Student: The target is a bacterial AtuA-like ferredoxin-fold domain-containing protein: MKLREIAHSRTGDKGNISNVSLIVFNEEDYRLIEEKVTTKVVKEWFKDIVHGEVKRYELPKLGALNFVMDKALGGGVTRSLALDKHGKSLSAALLEMEI

The starting nanobody, numbered sequentially, is: EVQLVESGGGVVQPGGSLRLSCAASGFTISENLMYWYRQAAGIERELIASIFENGRTRYADSVKGRFTISRDNSENTMYLQMNSLRAEDTGLYYCVKWDYDAIGPEDGLLVWGQGTLVTVSS

This is the structural model for those sequences.
Amino acid sequence: MKLREIAHSRTGDKGNISNVSLIVFNEEDYRLIEEKVTTKVVKEWFKDIVHGEVKRYELPKLGALNFVMDKALGGGVTRSLALDKHGKSLSAALLEMEI
Amino acid sequence: EVQLVESGGGVVQPGGSLRLSCAASGFTISENLMYWYRQAAGIERELIASIFENGRTRYADSVKGRFTISRDNSENTMYLQMNSLRAEDTGLYYCVKWDYDAIGPEDGLLVWGQGTLVTVSS
Repeated sequence: MKLREIAHSRTGDKGNISNVSLIVFNEEDYRLIEEKVTTKVVKEWFKDIVHGEVKRYELPKLGALNFVMDKALGGGVTRSLALDKHGKSLSAALLEMEI
Repeated sequence: EVQLVESGGGVVQPGGSLRLSCAASGFTISENLMYWYRQAAGIERELIASIFENGRTRYADSVKGRFTISRDNSENTMYLQMNSLRAEDTGLYYCVKWDYDAIGPEDGLLVWGQGTLVTVSS
């Protein structure tokens, strides 16, 4: 099951920090993404473009997770964290993840 | 500058209807995840309705079947149609936007309007 079937995602940037939100359409799916979409899973999913630490903020009242990546910690990923050169965002790539 | 201005609150009898409006400026409502929250006195704010960019909606069980979130993209305005109102619906109603560029704890991820008061008198 792809994440796009149960969730919405957007990529954001603020200064040297990039984030990817993951927001379930239905409240009952929050526990599934909380269990399955860990920082380790996300880091492996983006291993070719995210080299630093990934932080996860849990937002259960919103049915959401927010993954935050510091560009300074990651090195060479800055041009692709918000929007890659091909117009694809990290959020679009995240939504392709099978769980 | 992002601004959210709620209107349409007032006093209504139980079983009545009311329509709240949220006029947005500084961003496009149809490109953002938008919410209605409410807060009764002495209680935490409650998320009651959501509308996603793709038009999908979500409702709290307490309002399902009675409230409808919608938007008019040509006027950059979000609405909450409230039907079959009950005394427990009394409270301050907030228009809320998710700030996709915000980071950190959930308090910094939401942009709030000032609120409009709804009173359901018995």

Tutor: All structures and binding changes here come from computation, not measurement.

Student: What do the nanobody mutations E53D and E106G do? In CDR2, Glu53 hydrogen-bonds to target His8 and forms a salt bridge with target Arg10. In CDR3, Glu106 grazes target Leu59 and Lys61.

Tutor: They are predicted to be beneficial, so this mutant becomes the parent sequence. Asp53 keeps both interactions, and Gly106 only brushes Leu59. Binder Asn54 and Pro105 now meet target Phe25 and Tyr57, respectively. The loops may settle closer, though neither mutation is isolated.

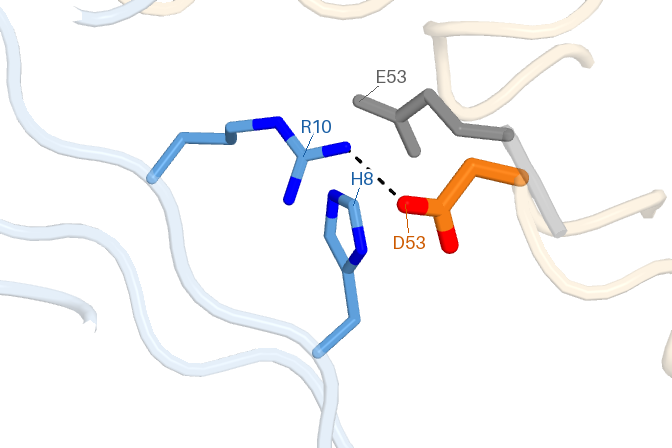
E53D beside target His8 and Arg10, with the old side chain gray, the new one orange and target residues blue. Here and below, any dashes link polar atoms that lie close in one sampled model; the text goes by what most predictions agree on, which may be fewer bonds.

Student: And N54W with Y100T? Asn54 touches target Phe25. Tyr100 in CDR3 lies against target His8 and Arg10, hydrogen-bonding to His8 and, through its backbone, to Asn19.

Tutor: This pair is predicted to be strongly deleterious. No reliable bound structure emerges, so blaming the lost ring or the bulky tryptophan would be guesswork.

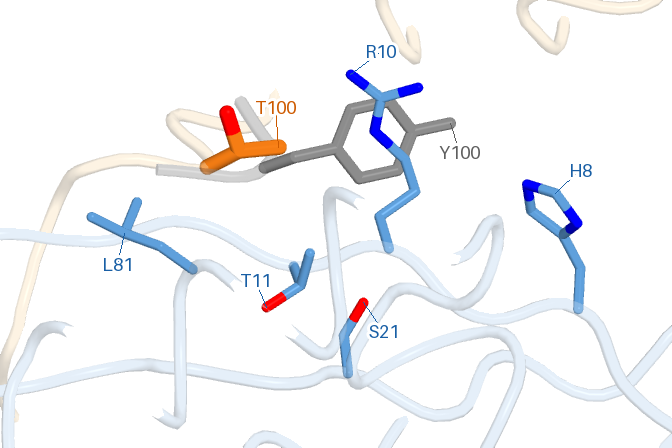
Y100T near target His8 and Arg10.

Student: What about R58W, D101S and P105V? Arg58 in CDR2 and Asp101 in CDR3 hydrogen-bond to the target backbone at Val24 and Asp13, respectively, while Pro105 meets target Tyr57.

Tutor: The prediction is strongly deleterious. Val105 keeps its contact and Trp58 leans on target Asn26 and Glu27, but Ser101 finds no stable partner, and binder Asp53 releases His8. The new packing probably cannot repay the lost hydrogen bonds.

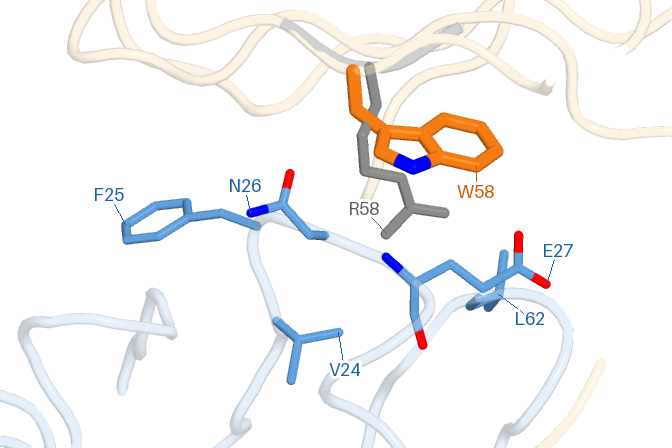
R58W near target Val24, Asn26 and Glu27.

Student: How do E31Y, F52L and D101N fare? In CDR1, Glu31's backbone bonds to target Arg10. Phe52 in CDR2 covers target His8, Ile23, Val24 and Phe25, and Asp101 holds target Asp13.

Tutor: Together they are predicted to be strongly deleterious. Tyr31 keeps the backbone bond, but Leu52 reaches only Phe25, Asn101 loses its bond, and binder Tyr100 leaves His8. Leucine may be too small for this patch, and neutral asparagine a poorer acceptor than aspartate.

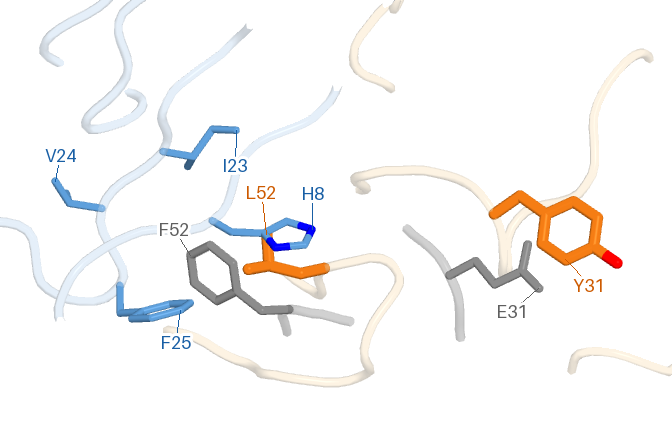
F52L and E31Y, with target His8, Ile23, Val24 and Phe25.

Student: Consider W98L, Y100N and P105I, all in CDR3. Trp98 spans target Ser21, Ile23, Leu59, Leu62 and Ala64, Tyr100 covers His8 and Arg10, and Pro105 touches Tyr57.

Tutor: A strongly deleterious effect is predicted. Leu98 only skims the target, and Asn100 loses His8, though it keeps Arg10 and adds a backbone bond to target Gly12. Ile105 still meets Tyr57. Removing two aromatic side chains probably leaves the target's strands poorly covered.

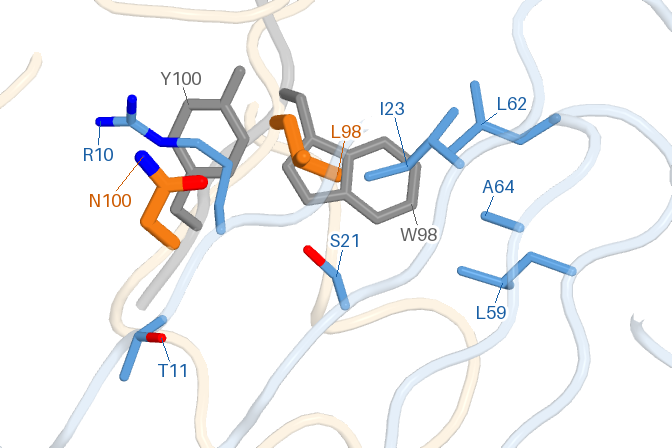
Y100N and W98L near target Arg10, Ile23 and Leu62.

Student: What happens with E31D and G106E? Glu31 bonds to target Arg10 through its backbone, and Gly106 hardly reaches target Leu59.

Tutor: The mutant is predicted to be beneficial and becomes the parent sequence. Asp31 keeps that bond, and the restored Glu106 rests against Leu59, although binder Ile103 loses target Asn19. The added packing may help, but Glu106 was also removed in a beneficial mutant, so the contacts leave the cause unclear.

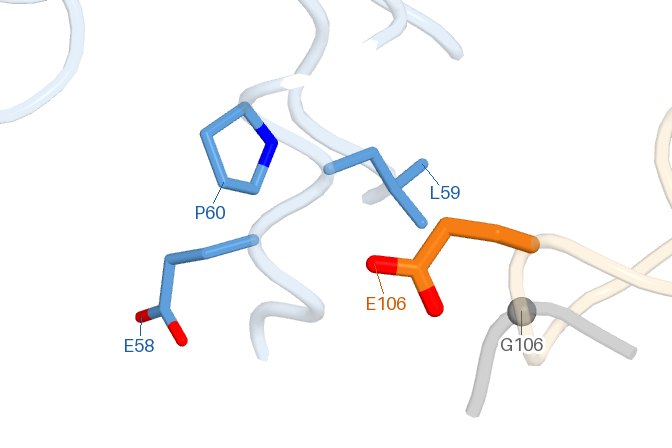
G106E near target Glu58, Leu59 and Pro60.

Student: And R56I, Y100P and A102G? Arg56 in CDR2 touches target Phe25, Tyr100 covers His8 and Arg10, and Ala102's backbone in CDR3 bonds to target Asn66.

Tutor: These are predicted to be strongly deleterious. Ile56 retains Phe25 and Gly102 bonds to target Asn19 instead, but Pro100 makes only glancing contacts. Proline probably cannot stand in for a broad aromatic face, and it may reshape the loop.

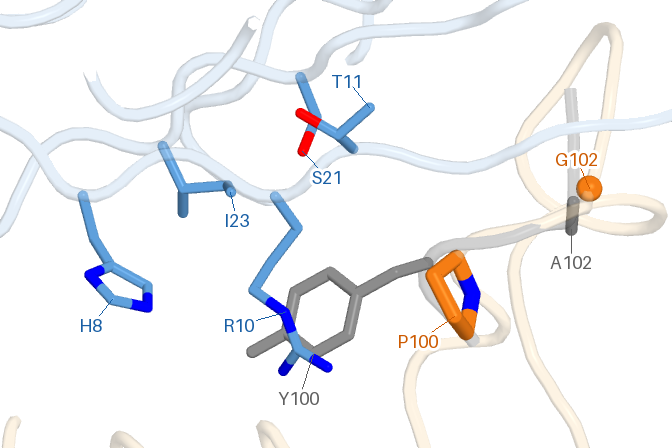
Y100P and A102G, with target His8, Arg10 and Thr11.

Student: What of D31R and L33W in CDR1? Asp31 has the backbone bond to target Arg10, and Leu33 sits against target His8 and Ile23.

Tutor: The predicted effect is strongly deleterious. Arg31 keeps the bond, and Trp33 additionally reaches target Ser9, Arg10 and Ser21. However, binder Phe52 and Asp53 lose packing against His8, and Trp98 loses Ile23. The larger ring may crowd its neighbors, while Arg31 may be repelled by Arg10.

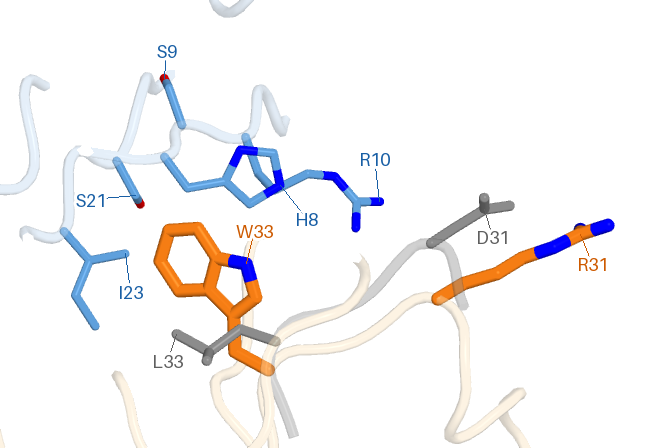
L33W and D31R near target His8, Arg10 and Ile23.

Student: How about Y100Q and L109V? Tyr100 lies on target His8 and Arg10, and Leu109 in CDR3 on target Leu59.

Tutor: This mutant is predicted to be strongly deleterious. Gln100 hydrogen-bonds to target Arg10 and Thr11 but loses His8, and the shorter Val109 scarcely reaches Leu59. New polar bonds seemingly fail to offset lost packing.

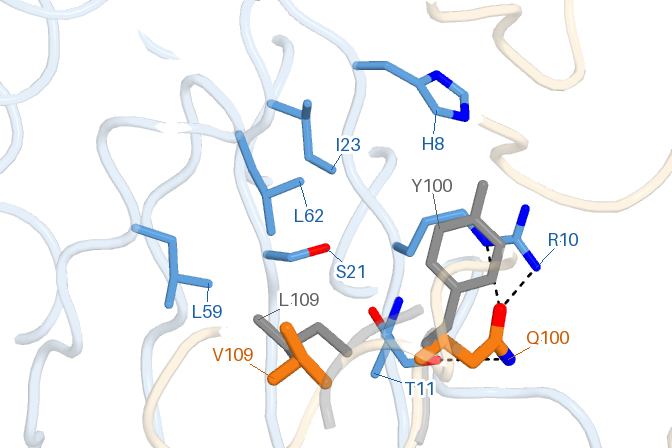
Y100Q and L109V near target His8, Arg10, Thr11 and Leu59.

Student: And D31Y with F52R? Asp31's backbone bonds to target Arg10, while Phe52 covers target His8, Ile23 and Phe25.

Tutor: Strongly deleterious, the prediction says, and the nanobody cannot be placed with confidence. There are no contacts to interpret, though a charged arginine plausibly suits that largely nonpolar patch poorly.

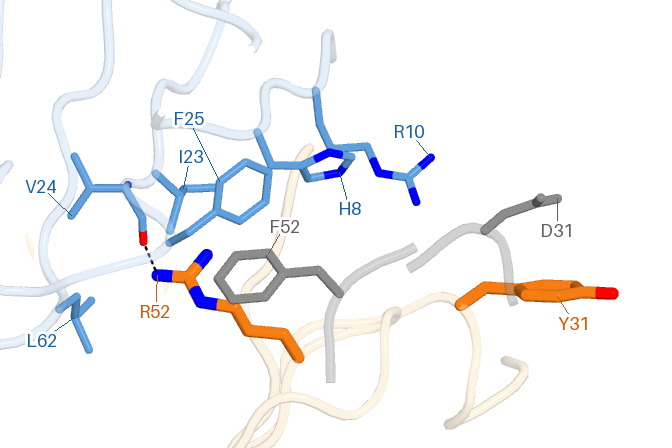
F52R and D31Y near target Arg10, Ile23 and Phe25.

Student: What do D53P, W98Y and Y100F do? Asp53 bonds to target His8 and Arg10, Trp98 spans the patch around target Ile23 and Leu62, and Tyr100 covers His8 and Arg10, hydrogen-bonding to His8.

Tutor: They are predicted to be beneficial, and all three enter the parent sequence. Pro53 rests on His8, Tyr98 on Ile23 and Leu62, and Phe100 on His8 and Arg10, while binder Tyr35 regains Leu62. The salt bridge and both bonds to His8 disappear. Polar groups pay to shed water, so nonpolar packing may serve better here, but no single mutation can take the credit.

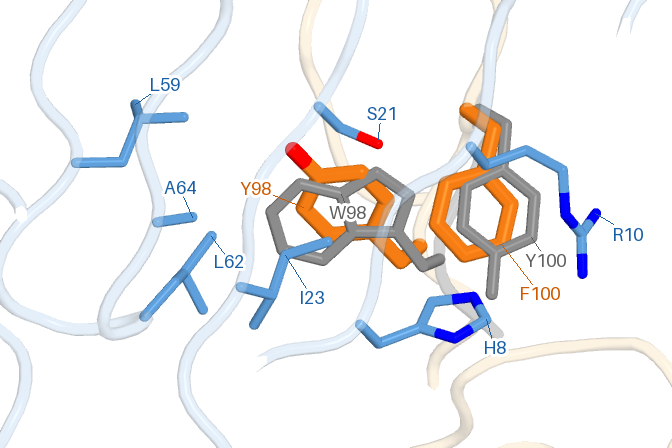
Y100F and W98Y near target His8, Arg10, Ile23 and Leu62.

Student: Consider P53D, D101S and I103G. Pro53 touches target His8, Asp101 bonds to target Asp13, and Ile103 in CDR3 lies against target Ile17 and Val68.

Tutor: The combination is predicted to be strongly deleterious. Asp53 recovers its polar interactions, but Ser101 and Gly103 are almost out of contact, and binder Phe100 loses His8. CDR3 has probably lost both a polar and a hydrophobic anchor.

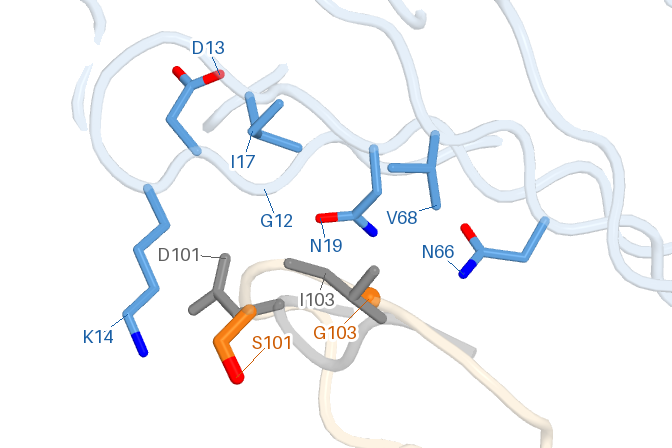
I103G and D101S near target Asp13, Ile17 and Val68.

Student: What about P53E, Y98W and F100P? Pro53 meets target His8, Tyr98 meets Ile23 and Leu62, and Phe100 meets His8 and Arg10.

Tutor: Their effect is predicted to be strongly deleterious. Glu53 forms the Arg10 salt bridge and Trp98 spreads more widely, but Pro100 loses His8 and binder Ala102 loses target Asn66. Since the other two mutations restore starting residues, proline is the likeliest cause.

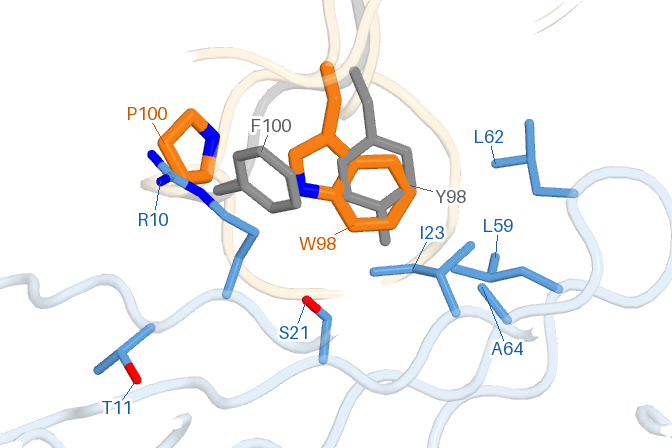
Y98W and F100P near target Arg10, Ile23 and Leu62.

Student: And Y98F with G104L in CDR3? Tyr98 touches target Ile23 and Leu62, while Gly104 grazes target Tyr57 and Asn66.

Tutor: The pair is predicted to be strongly deleterious. Phe98 keeps only Leu62, Leu104 merely brushes Tyr57, and binder Asp101 and Ala102 lose their hydrogen bonds. Losing either the hydroxyl or glycine's flexibility could shift the loop.

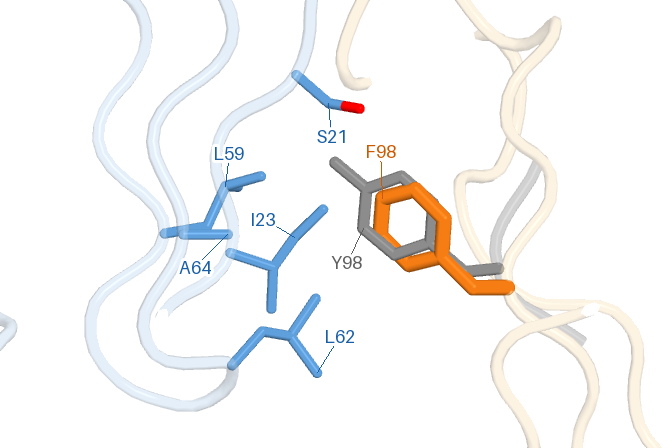
Y98F near target Ile23 and Leu62.

Student: How do F100P and I103P fare? Phe100 covers target His8 and Arg10, and Ile103 covers target Ile17 and Val68.

Tutor: They are predicted to be deleterious. Pro100 keeps only its backbone bond to target Asn19, and Pro103 only Ile17. Reduced packing is the likely cost, though the contacts do not explain why it is smaller than in the other Pro100 mutants.

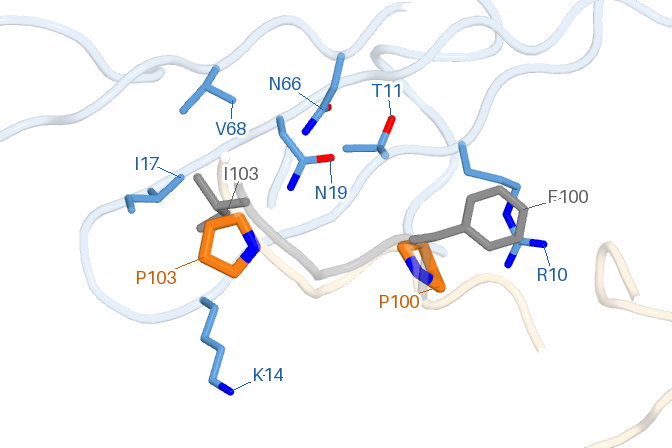
F100P and I103P near target Arg10, Ile17, Asn19 and Val68.

Student: What happens with L33V and Y98W? Leu33 and Tyr98 both touch target Ile23, and Tyr98 also touches Leu62.

Tutor: A strongly deleterious result is predicted. Val33 trades Ile23 for target His8, while Trp98 regains its broad footprint. Earlier parent sequences accommodate tryptophan, so the shorter valine may be responsible, or tryptophan may fit less well alongside Pro53 and Phe100.

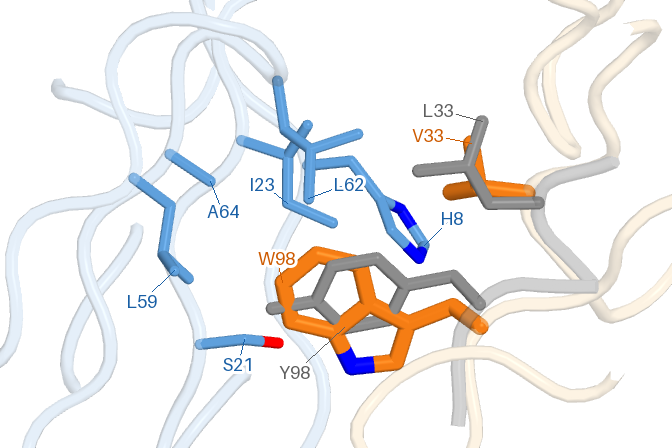
Y98W and L33V near target His8, Ile23 and Leu62.

Student: And Y98F with A102R? Tyr98 sits on target Ile23 and Leu62, and Ala102's backbone bonds to target Asn66.

Tutor: This mutant is predicted to be strongly deleterious. Phe98 keeps both contacts, but Arg102 loses the bond, and binder Phe100 and Asp101 release target His8 and Asp13. Arginine's bulk may displace the loop, although both Phe98 mutants fare badly, so the hydroxyl may matter too.

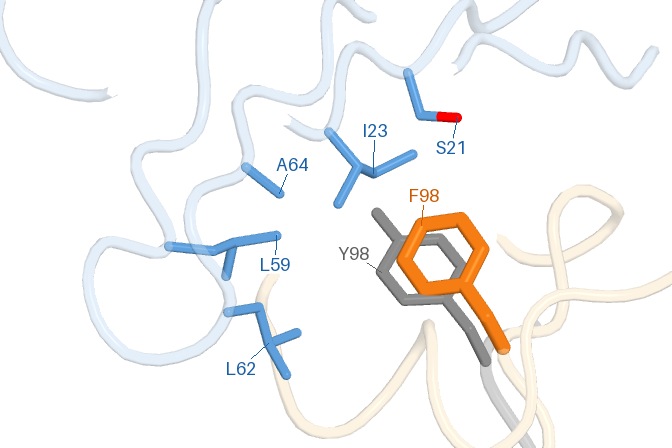
Y98F near target Ser21, Ile23 and Leu62.

Student: Which design comes out best overall?

Tutor: The one carrying E31D, E53P, W98Y and Y100F, which together are predicted to be strongly beneficial relative to the start, with a confidently modelled interface: EVQLVESGGGVVQPGGSLRLSCAASGFTISDNLMYWYRQAAGIERELIASIFPNGRTRYADSVKGRFTISRDNSENTMYLQMNSLRAEDTGLYYCVKYDFDAIGPEDGLLVWGQGTLVTVSS

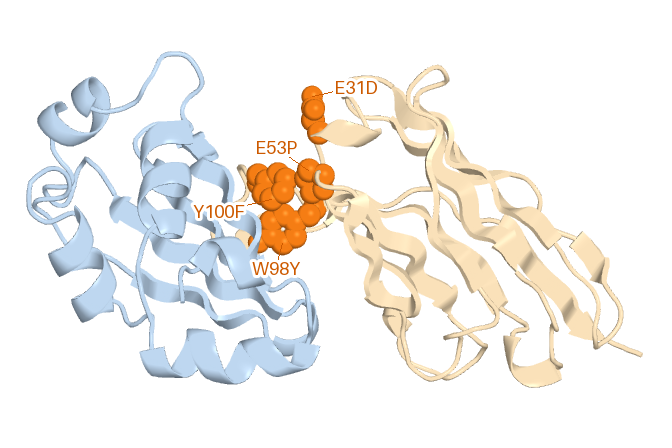
The final complex, with the target pale blue, the binder pale orange and side chains that differ from the start as orange spheres.

Student: So what does this target want from a binder?

Tutor: The predictions favor well-fitted aromatic and nonpolar side chains across its strands. Binder Phe52 covers target His8, Ile23 and Phe25, Tyr98 covers Ile23 and Leu62, and Phe100 covers His8 and Arg10. Around them, binder Leu33, Ile103 and Leu109 supply aliphatic packing, while Asp101 and the Ala102 backbone hydrogen-bond to target Asp13 and Asn66. The favored designs keep an acidic residue at binder position 31, but need no salt bridge from 53.

Because the mutations come in groups, individual preferences remain inferences. Still, the predictions argue against removing the binder's rings at 52, 98 or 100, replacing Asp101, shrinking Ile103, or adding bulk at 33, 102 or 104. Extra contacts at one position seem to count for little when its neighbors lose theirs.